Side-chain preferences of a nanobody against an archaeal ArsR family regulator

An exposed phenylalanine on a β-strand marked the site studied here, on an ArsR family transcriptional regulator from Candidatus Woesearchaeota. Basic residues flanked it, and a helix lay alongside. All structures and effects were computed, not measured, with each outcome resting on an assessment of the predicted interface.

Target sequence, possibly a single domain: MYIDMMSDLNLFKALGEETKHKILQVLSDGERCACEIPSKIDRTQSNTSMHLAKLLEWGIIKFRRDGKKILYSIKDNRVNALFKVLKVKK

Starting nanobody: QVQLQESGGGLVQAGGSLRLSCAASGTISDLGLVGWYRQAPGKERELVAGIYFDDNTNYADSVKSRFTISRDNAKNTVYLQMNSLKPEDTAVYYCAAMESDDGGTRYWGQGTQVTVSS

Co-folded model of the target and the binder:
Amino acid sequence: MYIDMMSDLNLFKALGEETKHKILQVLSDGERCACEIPSKIDRTQSNTSMHLAKLLEWGIIKFRRDGKKILYSIKDNRVNALFKVLKVKK
Amino acid sequence: QVQLQESGGGLVQAGGSLRLSCAASGTISDLGLVGWYRQAPGKERELVAGIYFDDNTNYADSVKSRFTISRDNAKNTVYLQMNSLKPEDTAVYYCAAMESDDGGTRYWGQGTQVTVSS
Repeated sequence: MYIDMMSDLNLFKALGEETKHKILQVLSDGERCACEIPSKIDRTQSNTSMHLAKLLEWGIIKFRRDGKKILYSIKDNRVNALFKVLKVKK
Repeated sequence: QVQLQESGGGLVQAGGSLRLSCAASGTISDLGLVGWYRQAPGKERELVAGIYFDDNTNYADSVKSRFTISRDNAKNTVYLQMNSLKPEDTAVYYCAAMESDDGGTRYWGQGTQVTVSS
């Protein structure tokens, strides 16, 4: 399917970009508050937010509201599968 | 279902300003994430600005400091104030919204043309 092929390309683009890769590593352990992610990946909040927005657009991650907090998590299950193949430790 | 209607586009000279509006209709009680995207002819659609339910915002580097996204929850409307417009900002601007749930249901407007003449 054409849409499936574009989804694959976006996943590879995300994993090949340093900041997005780091975000996905952090989220591979489970859901995280938006407030935690910049410090965990050693990036500014502004830089982190733009990468998160792209990952949301590509359907690789999702978010939910928990009171006043924004929580991000992996949506595309292939992320964890690929990290396992690459033997990336949590 | 949420329907999104953009307005406020048009022709403006470089250096000018426009304000885009995105009015939501339907039943979405909070606009969990609303964003403005743009697409110039022959180019990929790109995110311009986004605003979350808690007023946390983000901007593309190319528009930072010139564009401001804001929300009026009472009117269920999101605005994009565009200042210091450049010919490079010429595009069709789309409003998009995503509900804050696991499904991430996404809605798109029809778009509004912004043309910046030199």

Residues were numbered sequentially along each chain, without an antibody numbering scheme. Mutations always refer to the binder, and the residues they contacted belong to the target.

In the starting model, binder Leu33, Met98 and Ser100 gathered around that phenylalanine, Phe63. CDR2 reached from target Arg65 and Ile70 to Ser49 and Met50 on the helix, while binder Tyr37 and Arg106 met target Glu57. This design was the initial running best.

The first design, E99Y/D102W, replaced two CDR3 acids that only grazed target Phe63 and Lys62, respectively. In this variant, the predicted interaction with the target was weakened. No reliable pose emerged, so contacts could not explain the result, and the starting design was retained.

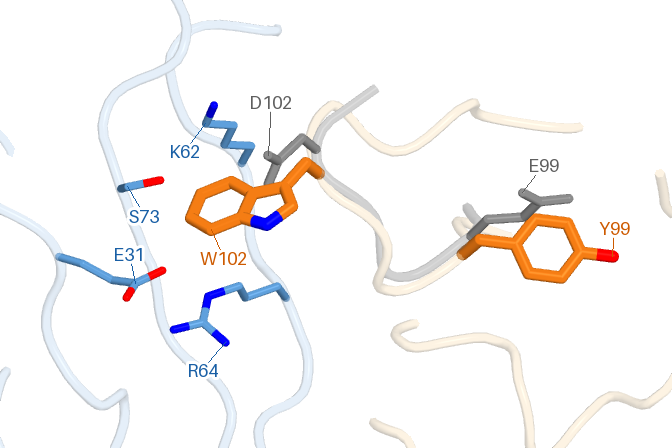
E99Y/D102W near target Lys62 and Arg64, with old side chains in gray, new ones in orange and target residues in blue. Throughout, dashed lines are the polar contacts of just the one model drawn; a bond that most other predictions lack is treated as absent in the text.

Y52I/N58F altered CDR2, where Tyr52 lay against Ile70 and hydrogen-bonded to Tyr72, and Asn58 rested on Ser49 and Met50. Applied to the running best, it strongly favored predicted binding, and both mutations were carried forward. Ile52 gave up the hydrogen bond but contacted Phe63 and Ile70, while Phe58 spread across Ser46, Ser49, Met50 and Ala53. Small side chains and a flexible methionine plausibly offered a good bed for a flat ring, although the two mutations were not tested separately.

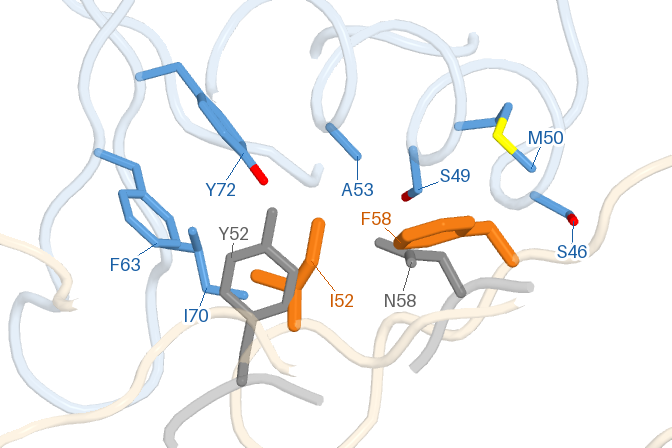
Y52I/N58F with target Ser46, Ser49, Met50, Ala53, Phe63 and Ile70.

F58W/Y59V changed that ring on the helix and its neighbor Tyr59, which brushed Ser46 and Met50. Under these mutations, predicted affinity moved sharply downward. The complex could not be modelled with confidence. Tryptophan may have been too large for the patch, but the valine could also have been responsible.

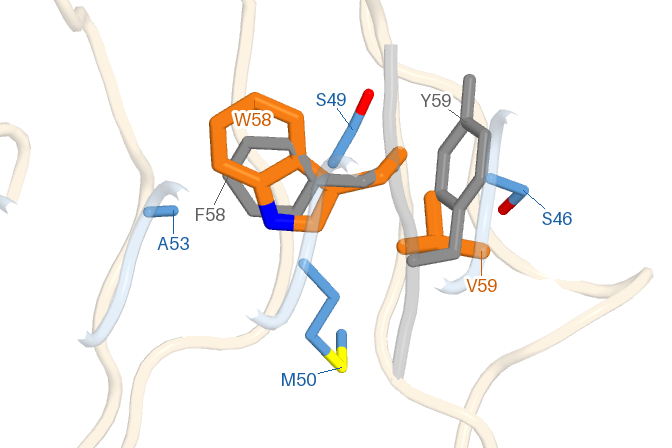
F58W/Y59V beside target Ser46, Ser49, Met50 and Ala53.

D101G/G103N returned to CDR3, where Asp101 had marginal contact with Phe63 and Gly103 with Lys75. The verdict on predicted binding was favorable, and this design became the running best. Gly101 formed a backbone-to-backbone hydrogen bond with Phe63, and binder Asp102 gained a salt bridge to Lys62, whereas Asn103 remained peripheral. Glycine's flexibility probably let the loop settle against the target strand.

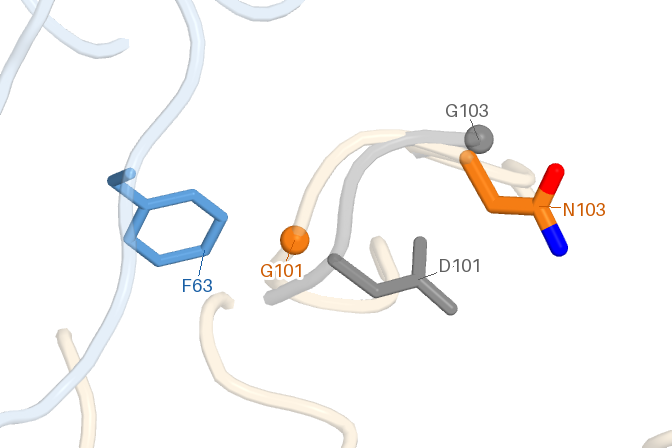
D101G/G103N beside target Phe63.

In D54N/S100A, the original residues were Asp54 of CDR2, then salt-bridged to Arg65, and Ser100 of CDR3, which rested on Phe63. The change seemed to hurt predicted binding and was dropped. Asn54 hydrogen-bonded to the Lys68 backbone instead, Ala100 stayed on Phe63, and binder Thr57 lost a backbone hydrogen bond to target Gln45. Removal of either the charge or the hydroxyl could have contributed.

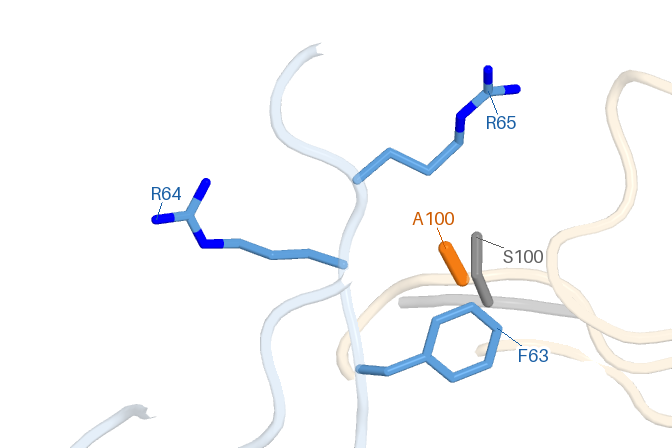
S100A with target Phe63, Arg64 and Arg65.

L33V/R106D shortened Leu33 of CDR1, which touched Ala53 and Phe63, and reversed the charge of Arg106 of CDR3, which lay against Glu57. The computed call was much worse. Val33 reached only Phe63, Asp106 scarcely met Glu57, and binder Asp54 lost its salt bridge. Reduced hydrophobic reach and an acid facing another acid were both credible causes.

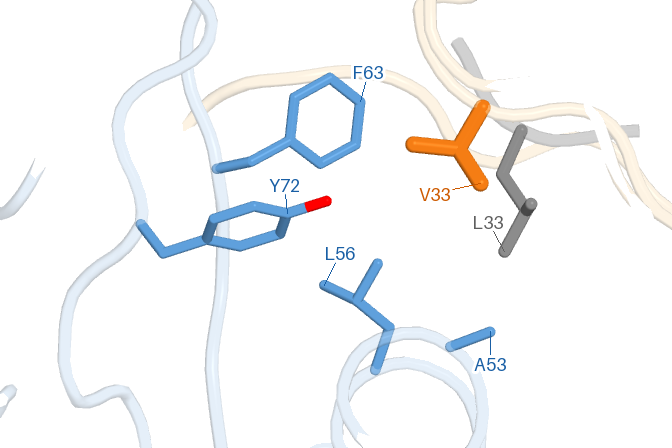
L33V among target Ala53, Leu56, Phe63 and Tyr72.

I52Y/D54N revisited Ile52, in contact with Phe63 and Ile70, and Asp54, paired with Arg65. In this variant, the modelled interaction was strengthened, making it the new running best. Tyr52 kept both nonpolar contacts and recovered the hydrogen bond to Tyr72. Asn54 bonded to the Lys68 backbone and leaned on Lys68 and Ile70, apparently an acceptable exchange for the salt bridge. The successful return of tyrosine also suggested that Phe58 had driven the earlier gain from Y52I/N58F.

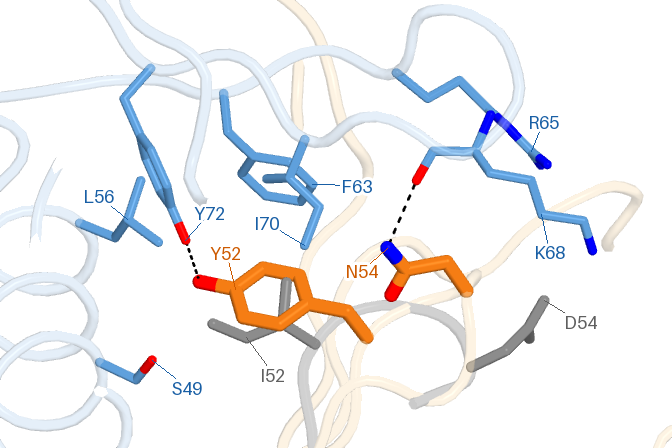
I52Y/D54N with target Phe63, Arg65, Lys68, Ile70 and Tyr72.

N56F/F58N moved a ring within CDR2, from position 58 on the helix to position 56, where asparagine touched Ile70. Applied to the running best, it strongly disfavored predicted binding. Phe56 reached Gln45, Ser49 and Ile70, but Asn58 retained only Met50. Backbone hydrogen bonds from binder Thr57 to target Gln45 and from binder Tyr59 to target Ser46 disappeared, suggesting that the ring at 58 helped seat this whole segment.

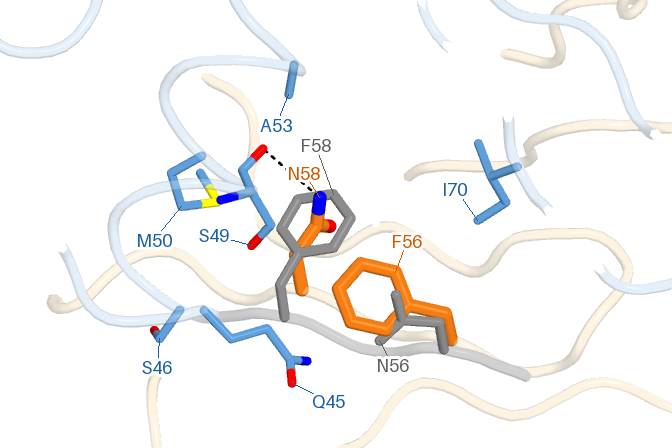
N56F/F58N with target Gln45, Ser49, Met50 and Ile70.

F53A/S100T removed a CDR2 ring that contacted Phe63, Arg65, Lys68 and Ile70, and enlarged Ser100 on Phe63. Under this pair, computed affinity moved downward. Thr100 extended to Arg64 and Arg65, but Ala53 kept only Arg65, and binder Tyr52 and Asn54 lost their hydrogen bonds. The ring had probably filled the space among those target side chains and steadied its neighbors.

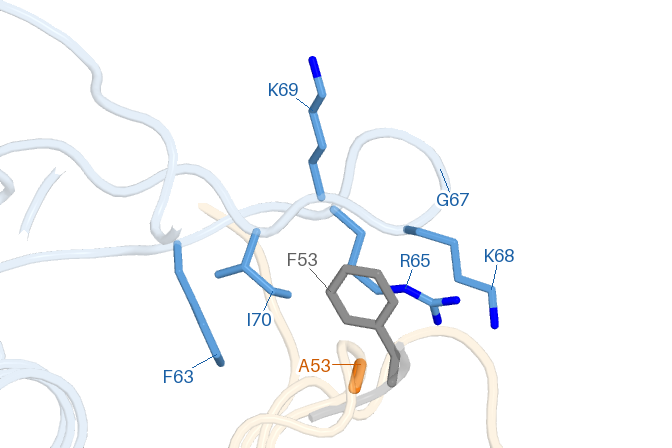
F53A facing target Phe63, Arg65, Lys68 and Ile70.

N56F/F58E again replaced Asn56 on Ile70, now with an acid in place of the ring on the helix. The predicted binding verdict was strongly unfavorable. Phe56 touched Gln45 and Ile70, while Glu58 hydrogen-bonded to Ser49 but left Met50 and Ala53. The backbone bonds of binder Thr57 and Tyr59 were again lost. A carboxylate seemed a poor substitute for nonpolar cover, though a penalty from Phe56 could not be excluded.

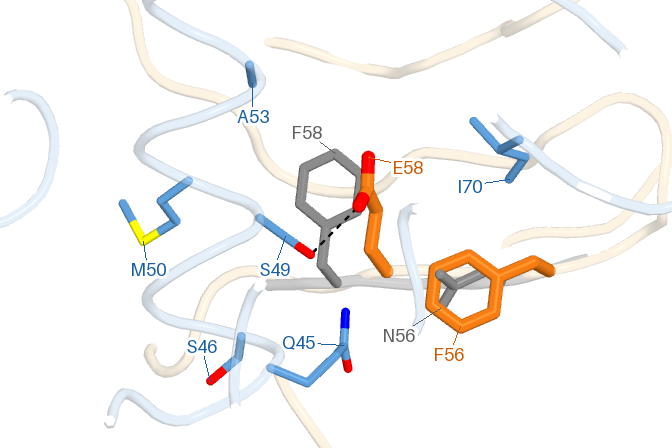
N56F/F58E with target Gln45, Ser49, Met50, Ala53 and Ile70.

D30W/G32F added bulk to CDR1, where Asp30 by then only skirted Arg65 and Gly32 hardly reached Phe63. The change appeared to hurt modelled binding. Trp30 stayed marginal, whereas Phe32 contacted Leu56, Phe63, Arg65 and Ile70. Binder Leu33 and Tyr52 both lost Phe63, so the new ring seemed to displace existing packing rather than add to it.

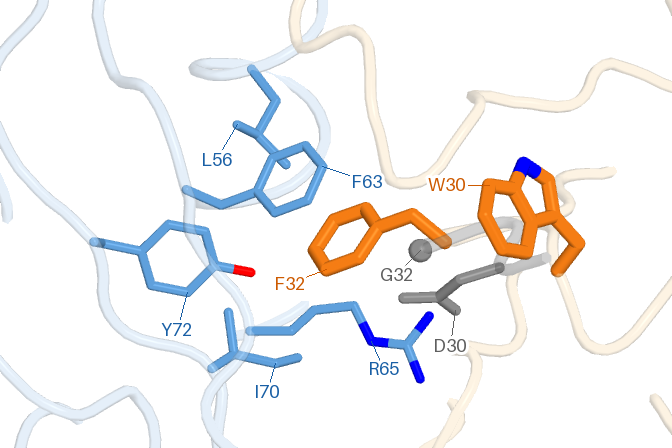
D30W/G32F near target Leu56, Phe63, Arg65 and Ile70.

F58P/R106T replaced the ring covering Met50 and Ala53 together with the arginine beside Glu57. The prediction was called much worse. Pro58 merely grazed Ser49, Thr106 found no stable partner, and the backbone bonds to target Gln45 and Ser46 were lost. Both side chains were probably too short, and proline may also have distorted the CDR2 backbone.

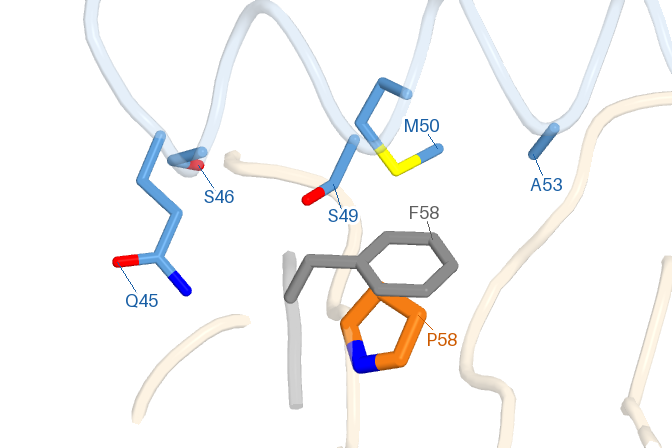
F58P beside target Gln45, Ser46, Ser49, Met50 and Ala53.

D30T/D102Y exchanged the peripheral Asp30 near Arg65 and the Asp102 salt-bridged to Lys62. In this variant, the computed interaction was weakened. Thr30 remained at the edge. Tyr102 lay against Lys62 and Lys75 and made a backbone hydrogen bond to the latter, but these contacts apparently did not make up for the lost charge pair.

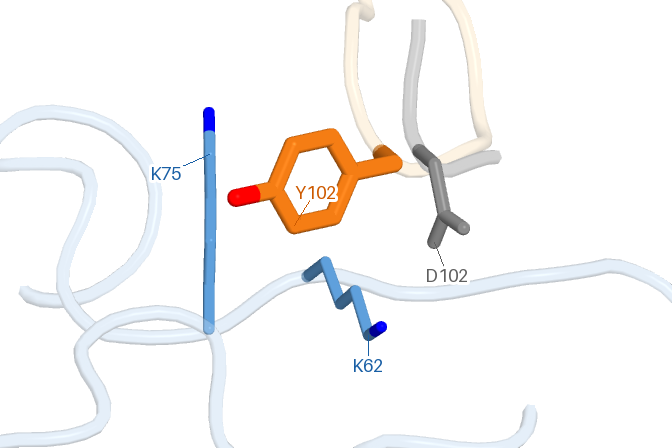
D102Y with target Lys62 and Lys75.

F58Y/D102N made conservative substitutions at the ring on the helix and the acid paired with Lys62. Applied to the running best, it disfavored predicted binding. Tyr58 kept Ser49, Met50 and Ala53 but lost Ser46, and the neighboring backbone bonds disappeared. Asn102 offered Lys62 only a neutral hydrogen bond. The added hydroxyl, the missing charge or both may have been costly.

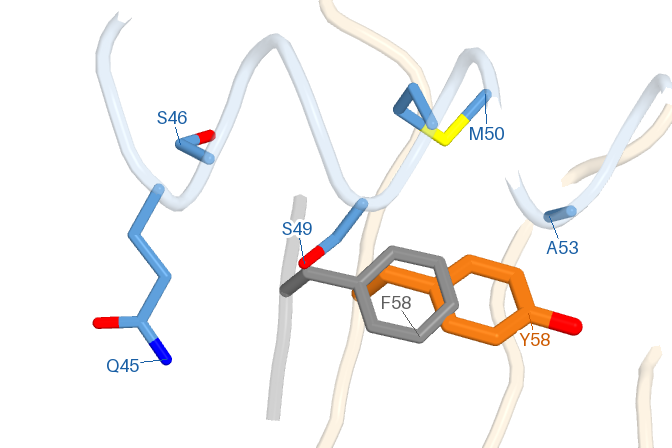
F58Y against target Ser46, Ser49, Met50 and Ala53.

D30L/Y52F changed Asp30, on the fringe of Arg65, and Tyr52, which contacted Phe63 and Ile70 and bonded to Tyr72. Under these mutations, expected affinity declined. Leu30 stayed peripheral, and Phe52 preserved the packing without the hydrogen bond. This pointed to the hydroxyl, although every design replacing Asp30 had also fared worse, perhaps because its charge complemented the basic surface.

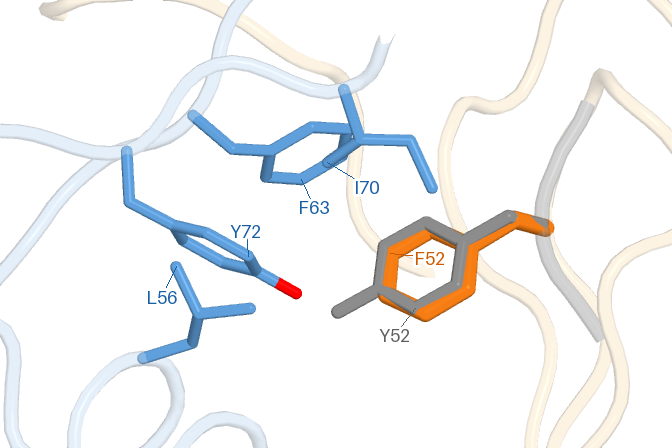
Y52F with target Phe63, Ile70 and Tyr72.

T57S/S100N altered Thr57 of CDR2, whose backbone bonded to Gln45, and Ser100 on Phe63. The verdict on computed binding was unfavorable. Ser57 kept the bond and Asn100 added Arg64, but binder Tyr52 lost Phe63 and Asn54 no longer leaned on Lys68. The contacts gave no clear cause, and size alone could not explain position 100, since alanine had also appeared in a poorer design.

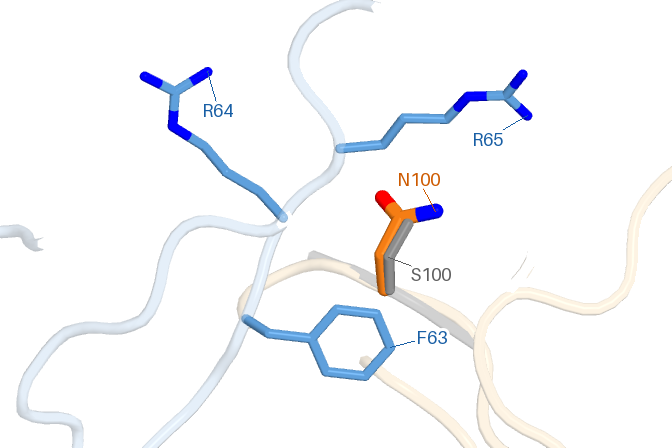
S100N beside target Phe63, Arg64 and Arg65.

Y52F/F53K changed the adjacent CDR2 rings, both touching Phe63 and Ile70, with Tyr52 also bonded to Tyr72 and Phe53 reaching Arg65 and Lys68. This seemed to hurt predicted binding severely, and no dependable pose was obtained. Because Phe52 had previously allowed a pose, suspicion fell on Lys53, which would have brought a positive charge between two basic target residues.

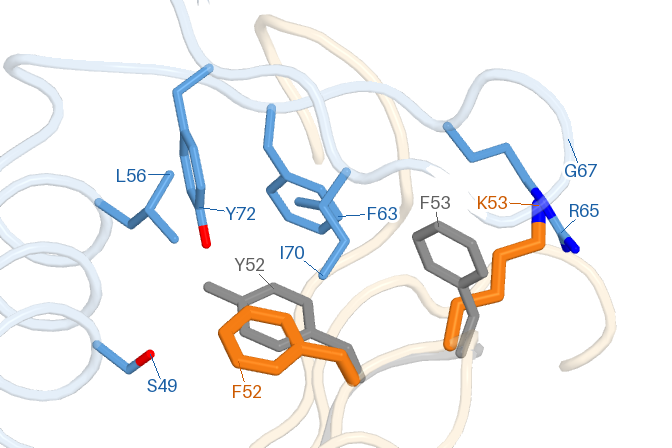
Y52F/F53K laid onto the earlier design's pose, with target Phe63, Arg65, Ile70 and Tyr72.

The best design overall was the one produced by I52Y/D54N, which differed from the start by D54N/N58F/D101G/G103N. Its interface was modelled with confidence, and its predicted binding was far better than that of the starting nanobody.

Final sequence: QVQLQESGGGLVQAGGSLRLSCAASGTISDLGLVGWYRQAPGKERELVAGIYFNDNTFYADSVKSRFTISRDNAKNTVYLQMNSLKPEDTAVYYCAAMESGDNGTRYWGQGTQVTVSS

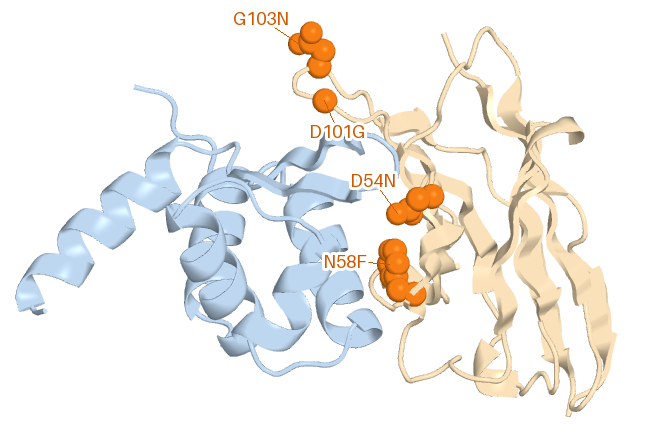
The final complex, with the target in pale blue, the binder in pale orange and side chains differing from the start as orange spheres.

Although mutations were always tested in pairs, the predictions most consistently favored phenylalanine at binder position 58, lying over target Met50 and Ala53 with its neighbors' backbones bonded to Gln45 and Ser46. Around target Phe63 and Ile70, they favored Phe53, Leu33 and a Tyr52 able to hydrogen-bond to Tyr72, accompanied by Asn54 at the Lys68 backbone. In CDR3, they favored Ser100 and a flexible Gly101 against the target strand, an acid at 102 for Lys62, and a long basic side chain at 106 for Glu57. They disfavored larger, smaller or more polar residues at 58, added aromatic bulk in CDR1, loss of the ring at 53, and charges that matched those of the facing target surface.